User: The target is signal peptidase I from Lachnotalea glycerini.

Target sequence: MQDGRFDLDSSSAKDFMSFLFEKKKINKIKIIGKSMEPTIMKGEVVRFENDISNLKVGDIVLFFNKDHLTTHRICEIILNYNTKYYITRGDSENSGVEKIKEEIILGKVLL

Starting nanobody, numbered sequentially: EVQLVESGGGLVQAGGSLRLSCVASGITISDHLMAWYRQPPGNERDWVATIFEEEIRYADSVKGRFTVSRDNAKNTLYLQMNSLEPEDTATYYCWDLQEQIWGQGTLVTVSS

Structure prediction before any mutation:
């Protein structure tokens, strides 16, 4: 039990957010950055769904890290020793790139 | 315009207590998922607690010591911090999920 520790603080926040998303009380979020422009403009409210079972390149995902949510497009999916990674990037020029696992993805944006 | 304004931070001795406030304008806090985060000096922001409707959850590091509550008439979120430890020293922020907005933060310093 004690050796099965995850990053408890991060994991607890993500798990609670996922629980609340599954209750479907929260399915809209305001986009506050410019990294998805012109596809999604800053200040736009977007809809999302929490079913991420069939993510593919081109999908836009909402993912949680410790202190905020990020909305970026999947540009590559990598399988390494049976672990799947998603390479994400914003649509605007010079947007940064992330390598993430499914466990921090909260939903898929519906355009 | 949505604003979140934290207050109530200060210097307190270990074992002491402090109550933080987050006054919201431009939203009704009872309709939003609200959270407390903290940023220790020189470190990244850490999650402290989240409240949505009647659901409240705390980080393991603060369970039993910290309590979140709301006063809907004052549109204010509270964080009651008891049994403070030097490791609780941080700038404390409130956060609104739907608006994705932070307050400016309030500094809590816990001396040994």
């Amino acid at each position: 039990m004690q050796d099965g520790r995850f990053d408890l603080d991060s994991s607890s926040a993500k798990d609670f957010m996922s629980f609340l998303f599954e209750k479907k009380k929260i399915n809209k979020i305001k986009i506050i950055g410019k990294s998805m422009e012109p596809t999604i403009m800053k200040g736009e409210v977007v809809r999302f769904e929490n079913d991420i079972s069939n993510l593919k390149v081109g999908d836009i995902v909402l993912f949680f890290n410790k202190d905020h949510l990020t909305t970026h497009r999947i540009c590559e999916i990598i399988l390494n020793y049976n672990t799947k990674y998603y390479i994400t990037r914003g649509d605007s020029e010079n947007s940064g790139v992330e390598k993430i696992k499914e466990e921090i993805i909260l939903g898929k944006v519906l355009l | 315009e949505v604003q979140l304004v934290e207050s109530g931070g200060g210097l307190v001795q270990a074992g002491g207590s402090l109550r933080l406030s987050c006054v919201a304008s431009g939203i009704t806090i009872s309709d939003h998922l609200m959270a407390w985060y903290r940023q220790p000096p020189g470190n990244e922001r850490d999650w402290v607690a989240t409240i949505f409707e009647e659901e409240i959850r705390y980080a393991d590091s603060v369970k039993g010591r910290f309590t979140v509550s709301r006063d809907n008439a004052k549109n204010t979120l509270y964080l009651q911090m008891n049994s403070l430890e030097p490791e609780d020293t941080a700038t404390y922020y409130c956060w609104d999920l739907q608006e994705q907005i932070w307050g400016q933060g309030t500094l809590v310093t816990v001396s040994s």

Reply: All structures and outcomes here are computed, with each effect based on a prediction of the interface rather than a measurement.

User: The first trial is Q100G. The binder's Q100, in CDR3, touches target I29, I32 and L69 and hydrogen-bonds to the K30 backbone. Is it a gain or a loss for binding?

Reply: Seemingly a large loss. The variant has no reliable predicted pose. Glycine removes the side chain and probably loosens the loop.

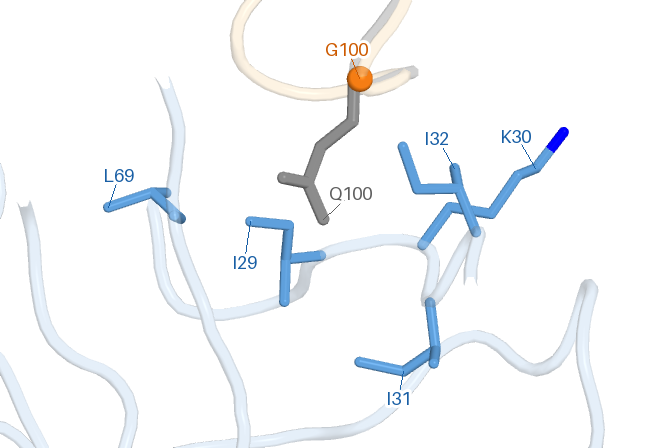
Q100G laid onto the earlier pose near target I29, K30, I32 and L69, with the old side chain gray, the new residue orange and the target blue. Dashes in these pictures mark polar contacts in a single prediction; the text follows the consensus of the predictions, so the two can differ.

User: How does Q100R, at the same spot, change affinity?

Reply: It is predicted to lower it sharply, again without a convincing pose. A longer, positive side chain may sit badly among hydrophobic residues and beside target K30.

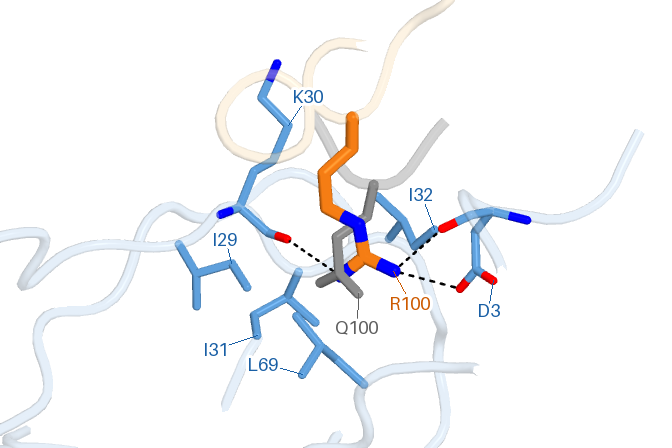
Q100R with target I29, K30, I32 and L69.

User: Binder L97, also in CDR3, contacts target M17, F21, I26 and L69. Does binding survive L97W intact?

Reply: Yes, and it is predicted to improve greatly, making this the running best. W97 keeps target M17, F21 and L69, leaves I26, and reaches I29, F48 and L106. The large ring plausibly fills this hydrophobic patch more fully. Elsewhere, binder F52 and E53 switch from target K25 to K24, and Q100 loses its hydrogen bond to K30.

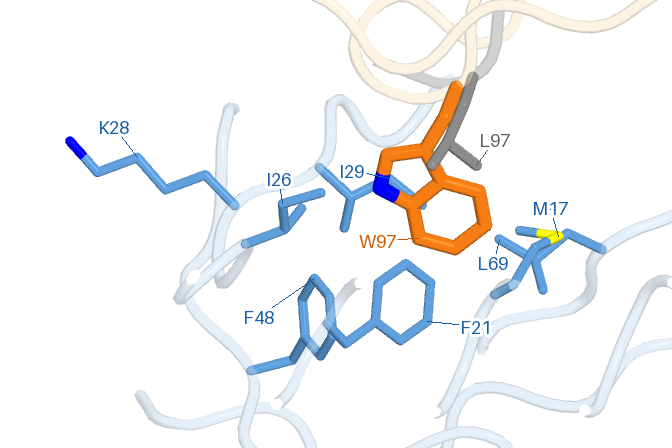
L97W with target M17, F21, I26, I29, F48 and L69.

User: Binder F52, in CDR2, now rests against target L20, K24 and I26. Would F52Y outcompete the running best?

Reply: No, it is expected to lose by a wide margin. Tyrosine touches the same residues, so the contacts don't explain it. Its hydroxyl may be costly to bury there.

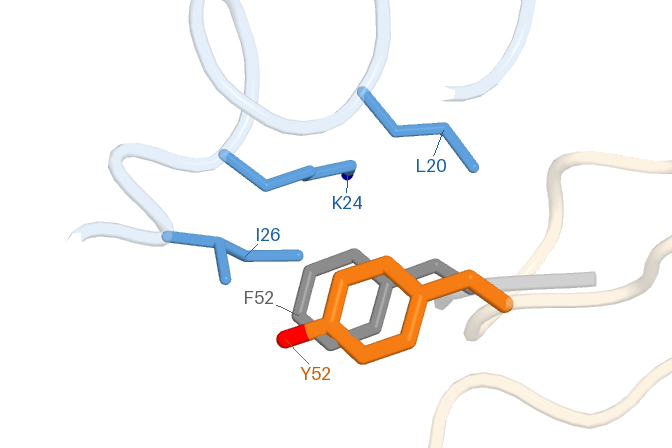
F52Y with target L20, K24 and I26.

User: Binder R57, in CDR2, lies against target F16. Before I order R57T, does it hurt binding?

Reply: Yes, predicted binding suffers badly, and no dependable pose emerges. Arginine can lay its long chain and flat charged end over an aromatic ring, which threonine is probably too short to do.

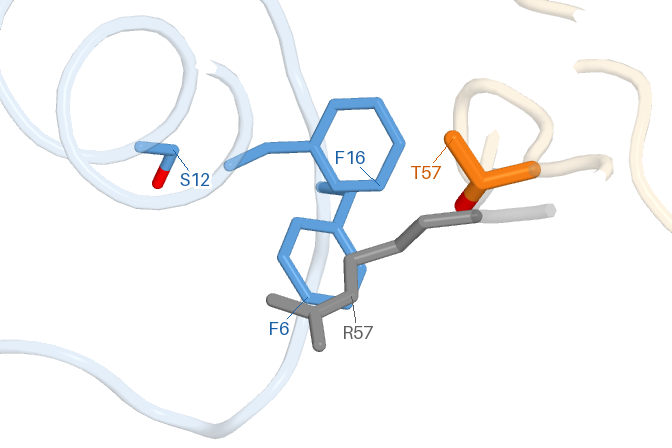
R57T with target F6, S12 and F16.

User: I'm thinking about I56R. The binder's I56, in CDR2, only grazes target F16. Worth it?

Reply: Probably not; binding is predicted to fall steeply. R56 finds no lasting target contact, the pose shifts, and binder E55 loses a salt bridge to target K23. The isoleucine may matter mainly for the binder's own shape.

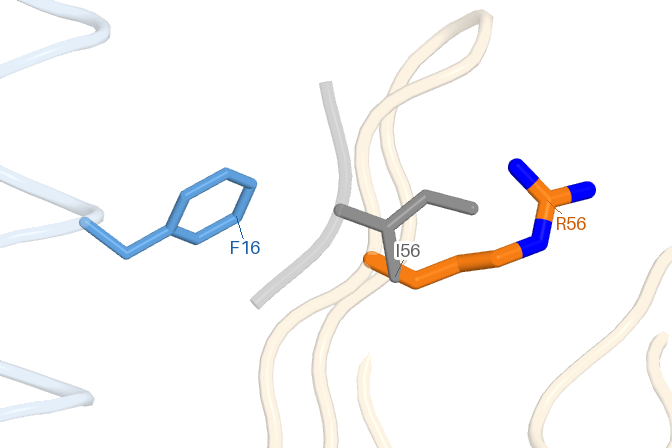
I56R with target F16.

User: In the running best, binder Q100 touches target I29 and I32. Is Q100I a gain or a loss?

Reply: Seemingly a heavy loss, with no trustworthy pose predicted. Hydrophobic neighbours evidently aren't enough to make isoleucine fit.

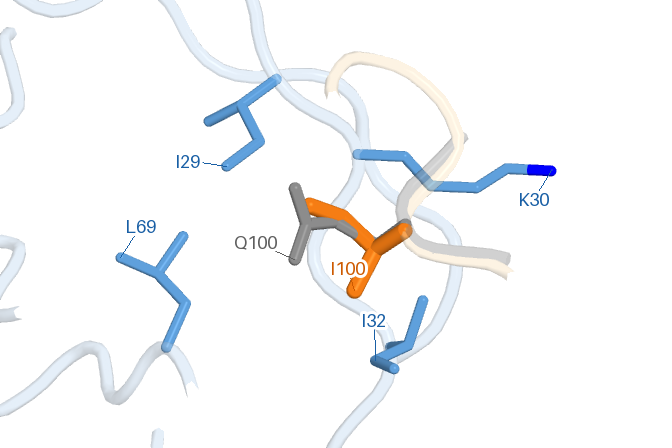
Q100I laid onto the earlier pose near target I29, K30, I32 and L69.

User: And how does Q100Y, beside those same isoleucines, change affinity?

Reply: It probably lowers it a great deal, as the modelled pose is again uncertain. Small, charged, branched and aromatic replacements all fare poorly, suggesting a need for glutamine's slim shape and amide. The K30 hydrogen bond can't be the whole reason, since the running best lacks it.

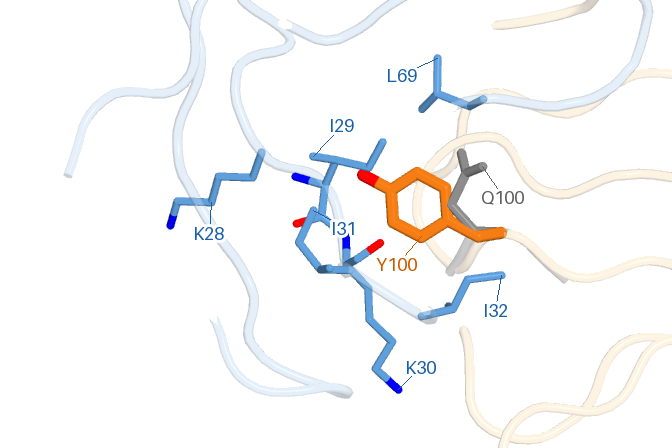
Q100Y laid onto the earlier pose near target I29, K30, I32 and L69.

User: Back to binder I56 and its faint contact with target F16. Does binding survive I56S intact?

Reply: No, it weakens greatly in the prediction. Serine has no stable target contact, and the pose moves, taking binder F52 and E53 from target K24 back to K25. Lost hydrophobic support for CDR2 would fit both this and I56R.

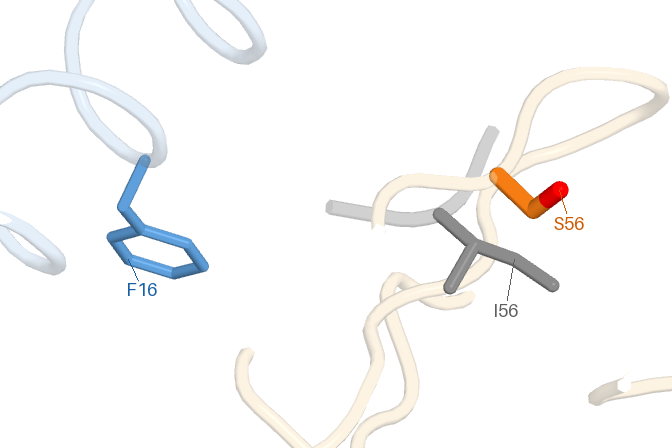
I56S with target F16.

User: Binder L33, in CDR1, meets target L20 and I26. Would L33A outcompete the running best?

Reply: No, it would plausibly lose, though the predicted drop is milder than the earlier ones. Alanine touches target M17 but gives up L20 and I26, probably leaving a hydrophobic gap. Binder Q100 regains its K30 hydrogen bond, which doesn't compensate.

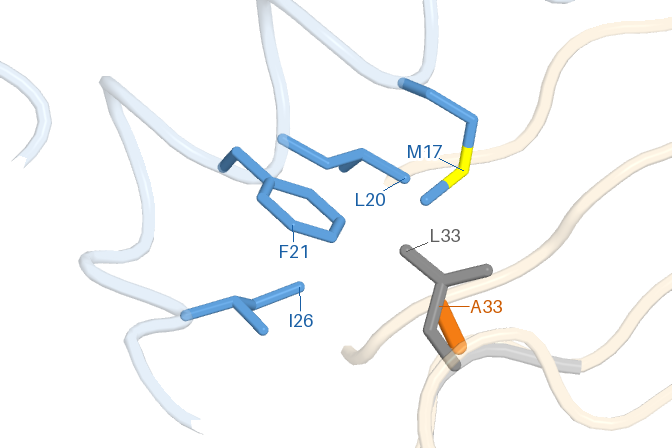
L33A with target M17, L20, F21 and I26.

User: Binder T50, in CDR2, sits against target F16. Before T50I goes on the order sheet, does it hurt binding?

Reply: Yes, the computed loss is large. Isoleucine still touches F16, but binder W95 parts from target M17, and binder W102 from target D67. The extra bulk may disturb how the surfaces settle together.

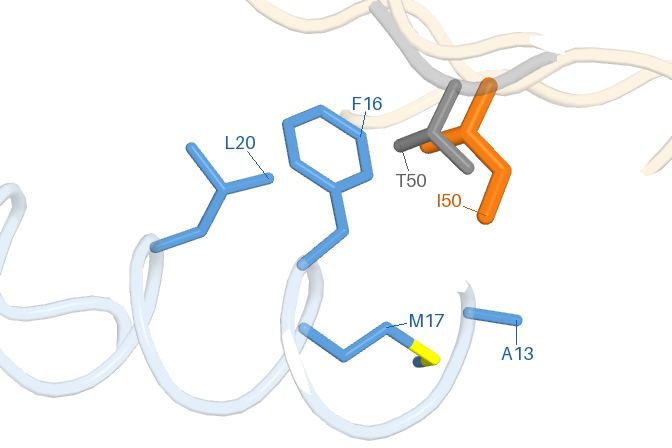
T50I with target A13, F16, M17 and L20.

User: What about F52S, replacing the binder ring that meets target L20, K24 and I26? Worth it?

Reply: Probably not; a severe fall in binding is predicted, with no credible pose. Together with F52Y, this suggests the site wants a large, wholly nonpolar side chain.

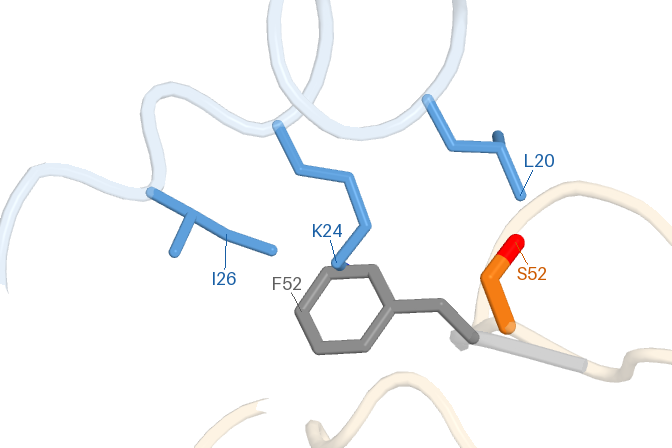
F52S with target L20, K24 and I26.

User: Is I56L, at the binder position that brushes target F16, a gain or a loss?

Reply: Seemingly neither; the prediction is a wash, and the running best keeps I56. Leucine brushes F16 just as lightly, though binder W102 loses contact with target D67. Similar hydrophobic bulk probably provides similar support.

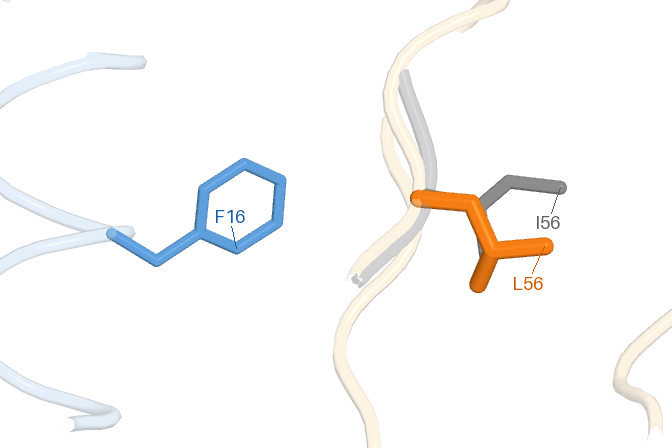
I56L with target F16.

User: How does I56T, at that same edge of target F16, change affinity?

Reply: It is expected to lower it considerably. Threonine makes no consistent target contact, and the pose shifts from target K24 toward K25, as with serine. It is branched like isoleucine, so hydrophobic bulk seems to matter more than branching.

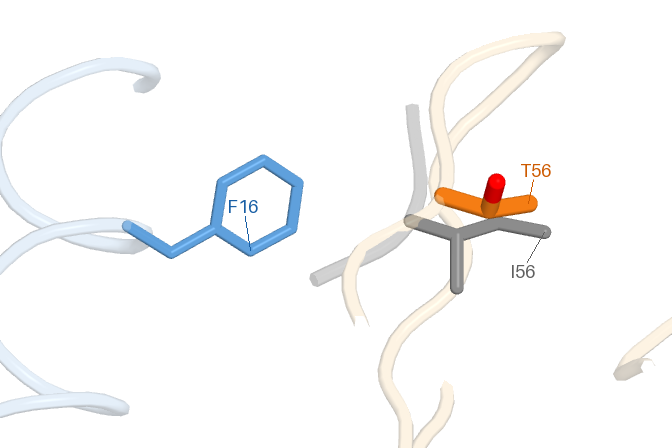
I56T with target F16.

User: Does binding survive L33I intact, given binder L33's contacts with target L20 and I26?

Reply: Yes, and predicted binding plainly improves, so L33I joins L97W in the running best. I33 keeps L20 and I26 and adds target M17, so its shape probably suits this surface better. Binder R45 gains a backbone hydrogen bond to target K66, and binder D46 a salt bridge to it. Binder W97 trades target F21 for F64. These changes may contribute too.

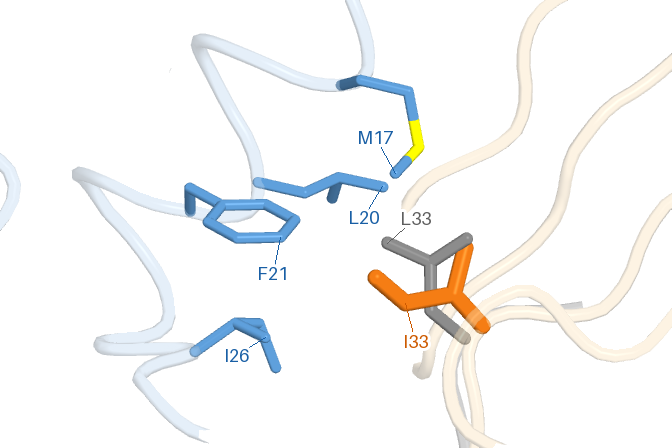
L33I with target M17, L20, F21 and I26.

User: Binder T50 still touches target F16. Would T50N outcompete the running best?

Reply: No, it is predicted to fall far behind. Asparagine keeps the F16 contact, while the salt bridge from binder D46 to target K66 disappears. Since both polar and nonpolar replacements do badly, threonine's compact shape may be what counts.

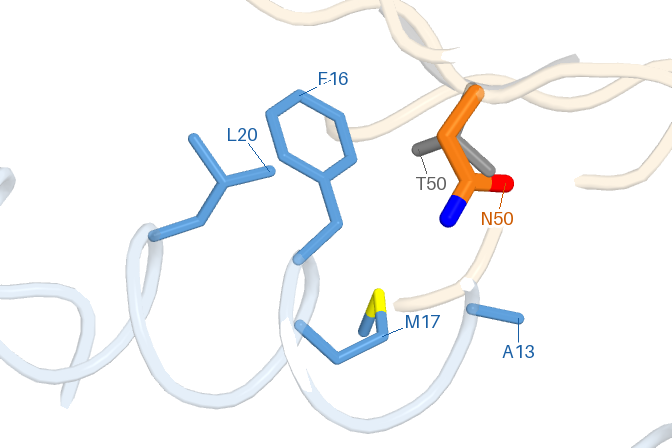
T50N with target A13, F16, M17 and L20.

User: Binder A59, in CDR2, lies against target D9. Before I order A59I, does it hurt binding?

Reply: Yes, modelled binding suffers greatly. I59 holds no steady target contact, binder W47 also loses D9, and binder Y37 and R45 lose their hydrogen bonds to target K66. There is probably too little room for a larger side chain.

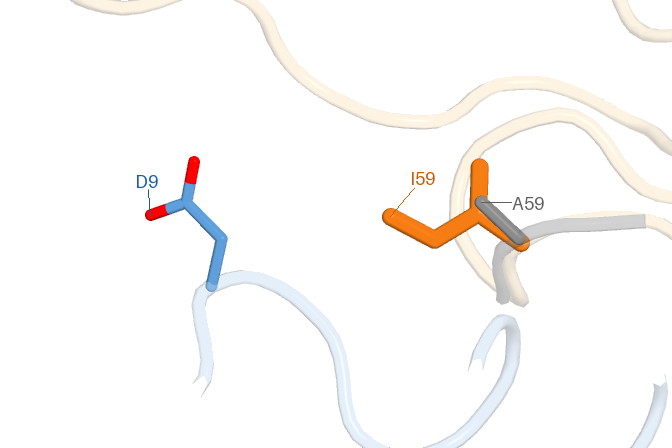
A59I with target D9.

User: I'm thinking about T50I again, beside target F16, now with I33 in the binder. Worth it?

Reply: Probably not; another large fall in binding is predicted. I50 touches target F16 and M17, but the pose shifts, and binder Y37 and E44 lose their bonds to target K66. Crowding remains a plausible cause.

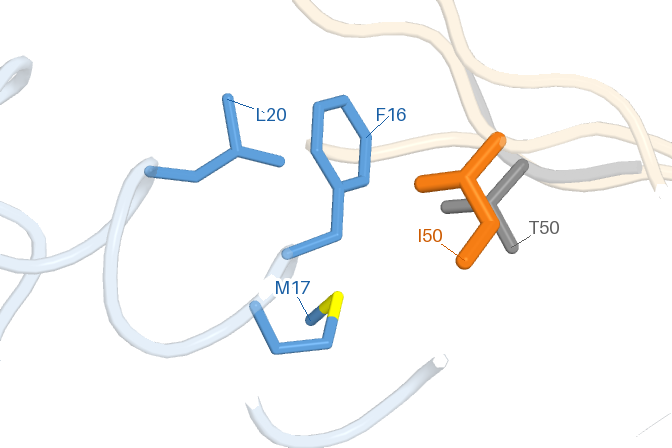
T50I with target F16, M17 and L20.

User: Which design is best overall, and what does this target want?

Reply: The best carries L33I+L97W. It is predicted to bind far better than the start, with a confidently modelled interface.

Final sequence: EVQLVESGGGLVQAGGSLRLSCVASGITISDHIMAWYRQPPGNERDWVATIFEEEIRYADSVKGRFTVSRDNAKNTLYLQMNSLEPEDTATYYCWDWQEQIWGQGTLVTVSS

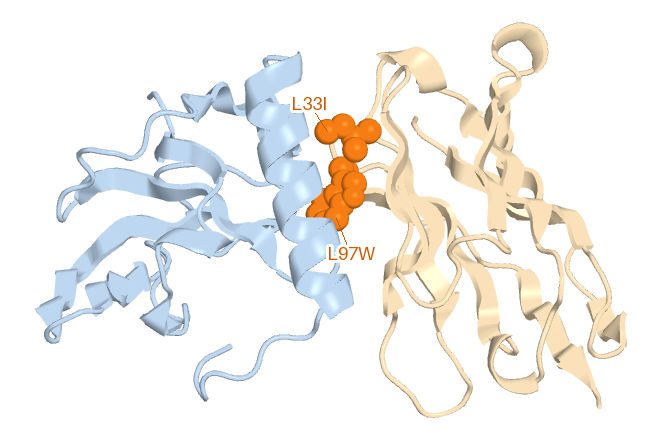
The final complex, with the target pale blue, the binder pale orange and the side chains changed from the start as orange spheres.

The predictions favor well-fitted hydrophobic side chains at the centre: binder W97 against target M17, F64 and L69, and binder I33 and F52 against target L20 and I26. Around target F16, they favor compact T50 and long R57, with isoleucine or leucine at binder position 56. Binder A59 does best small, and Q100 as glutamine, which in the final design hydrogen-bonds to the backbone of target K30 and L69.

Acidic binder residues meet the target's lysines: E44 and D46 at K66, E53 and E54 at K24, E55 at K23, and E99 at K30. No trial tests these directly.

On the binder, the predictions argue against extra bulk at 50 or 59, shortening 33 or 57, hydroxyl-bearing side chains at 52, polar or charged ones at 56, and replacing Q100.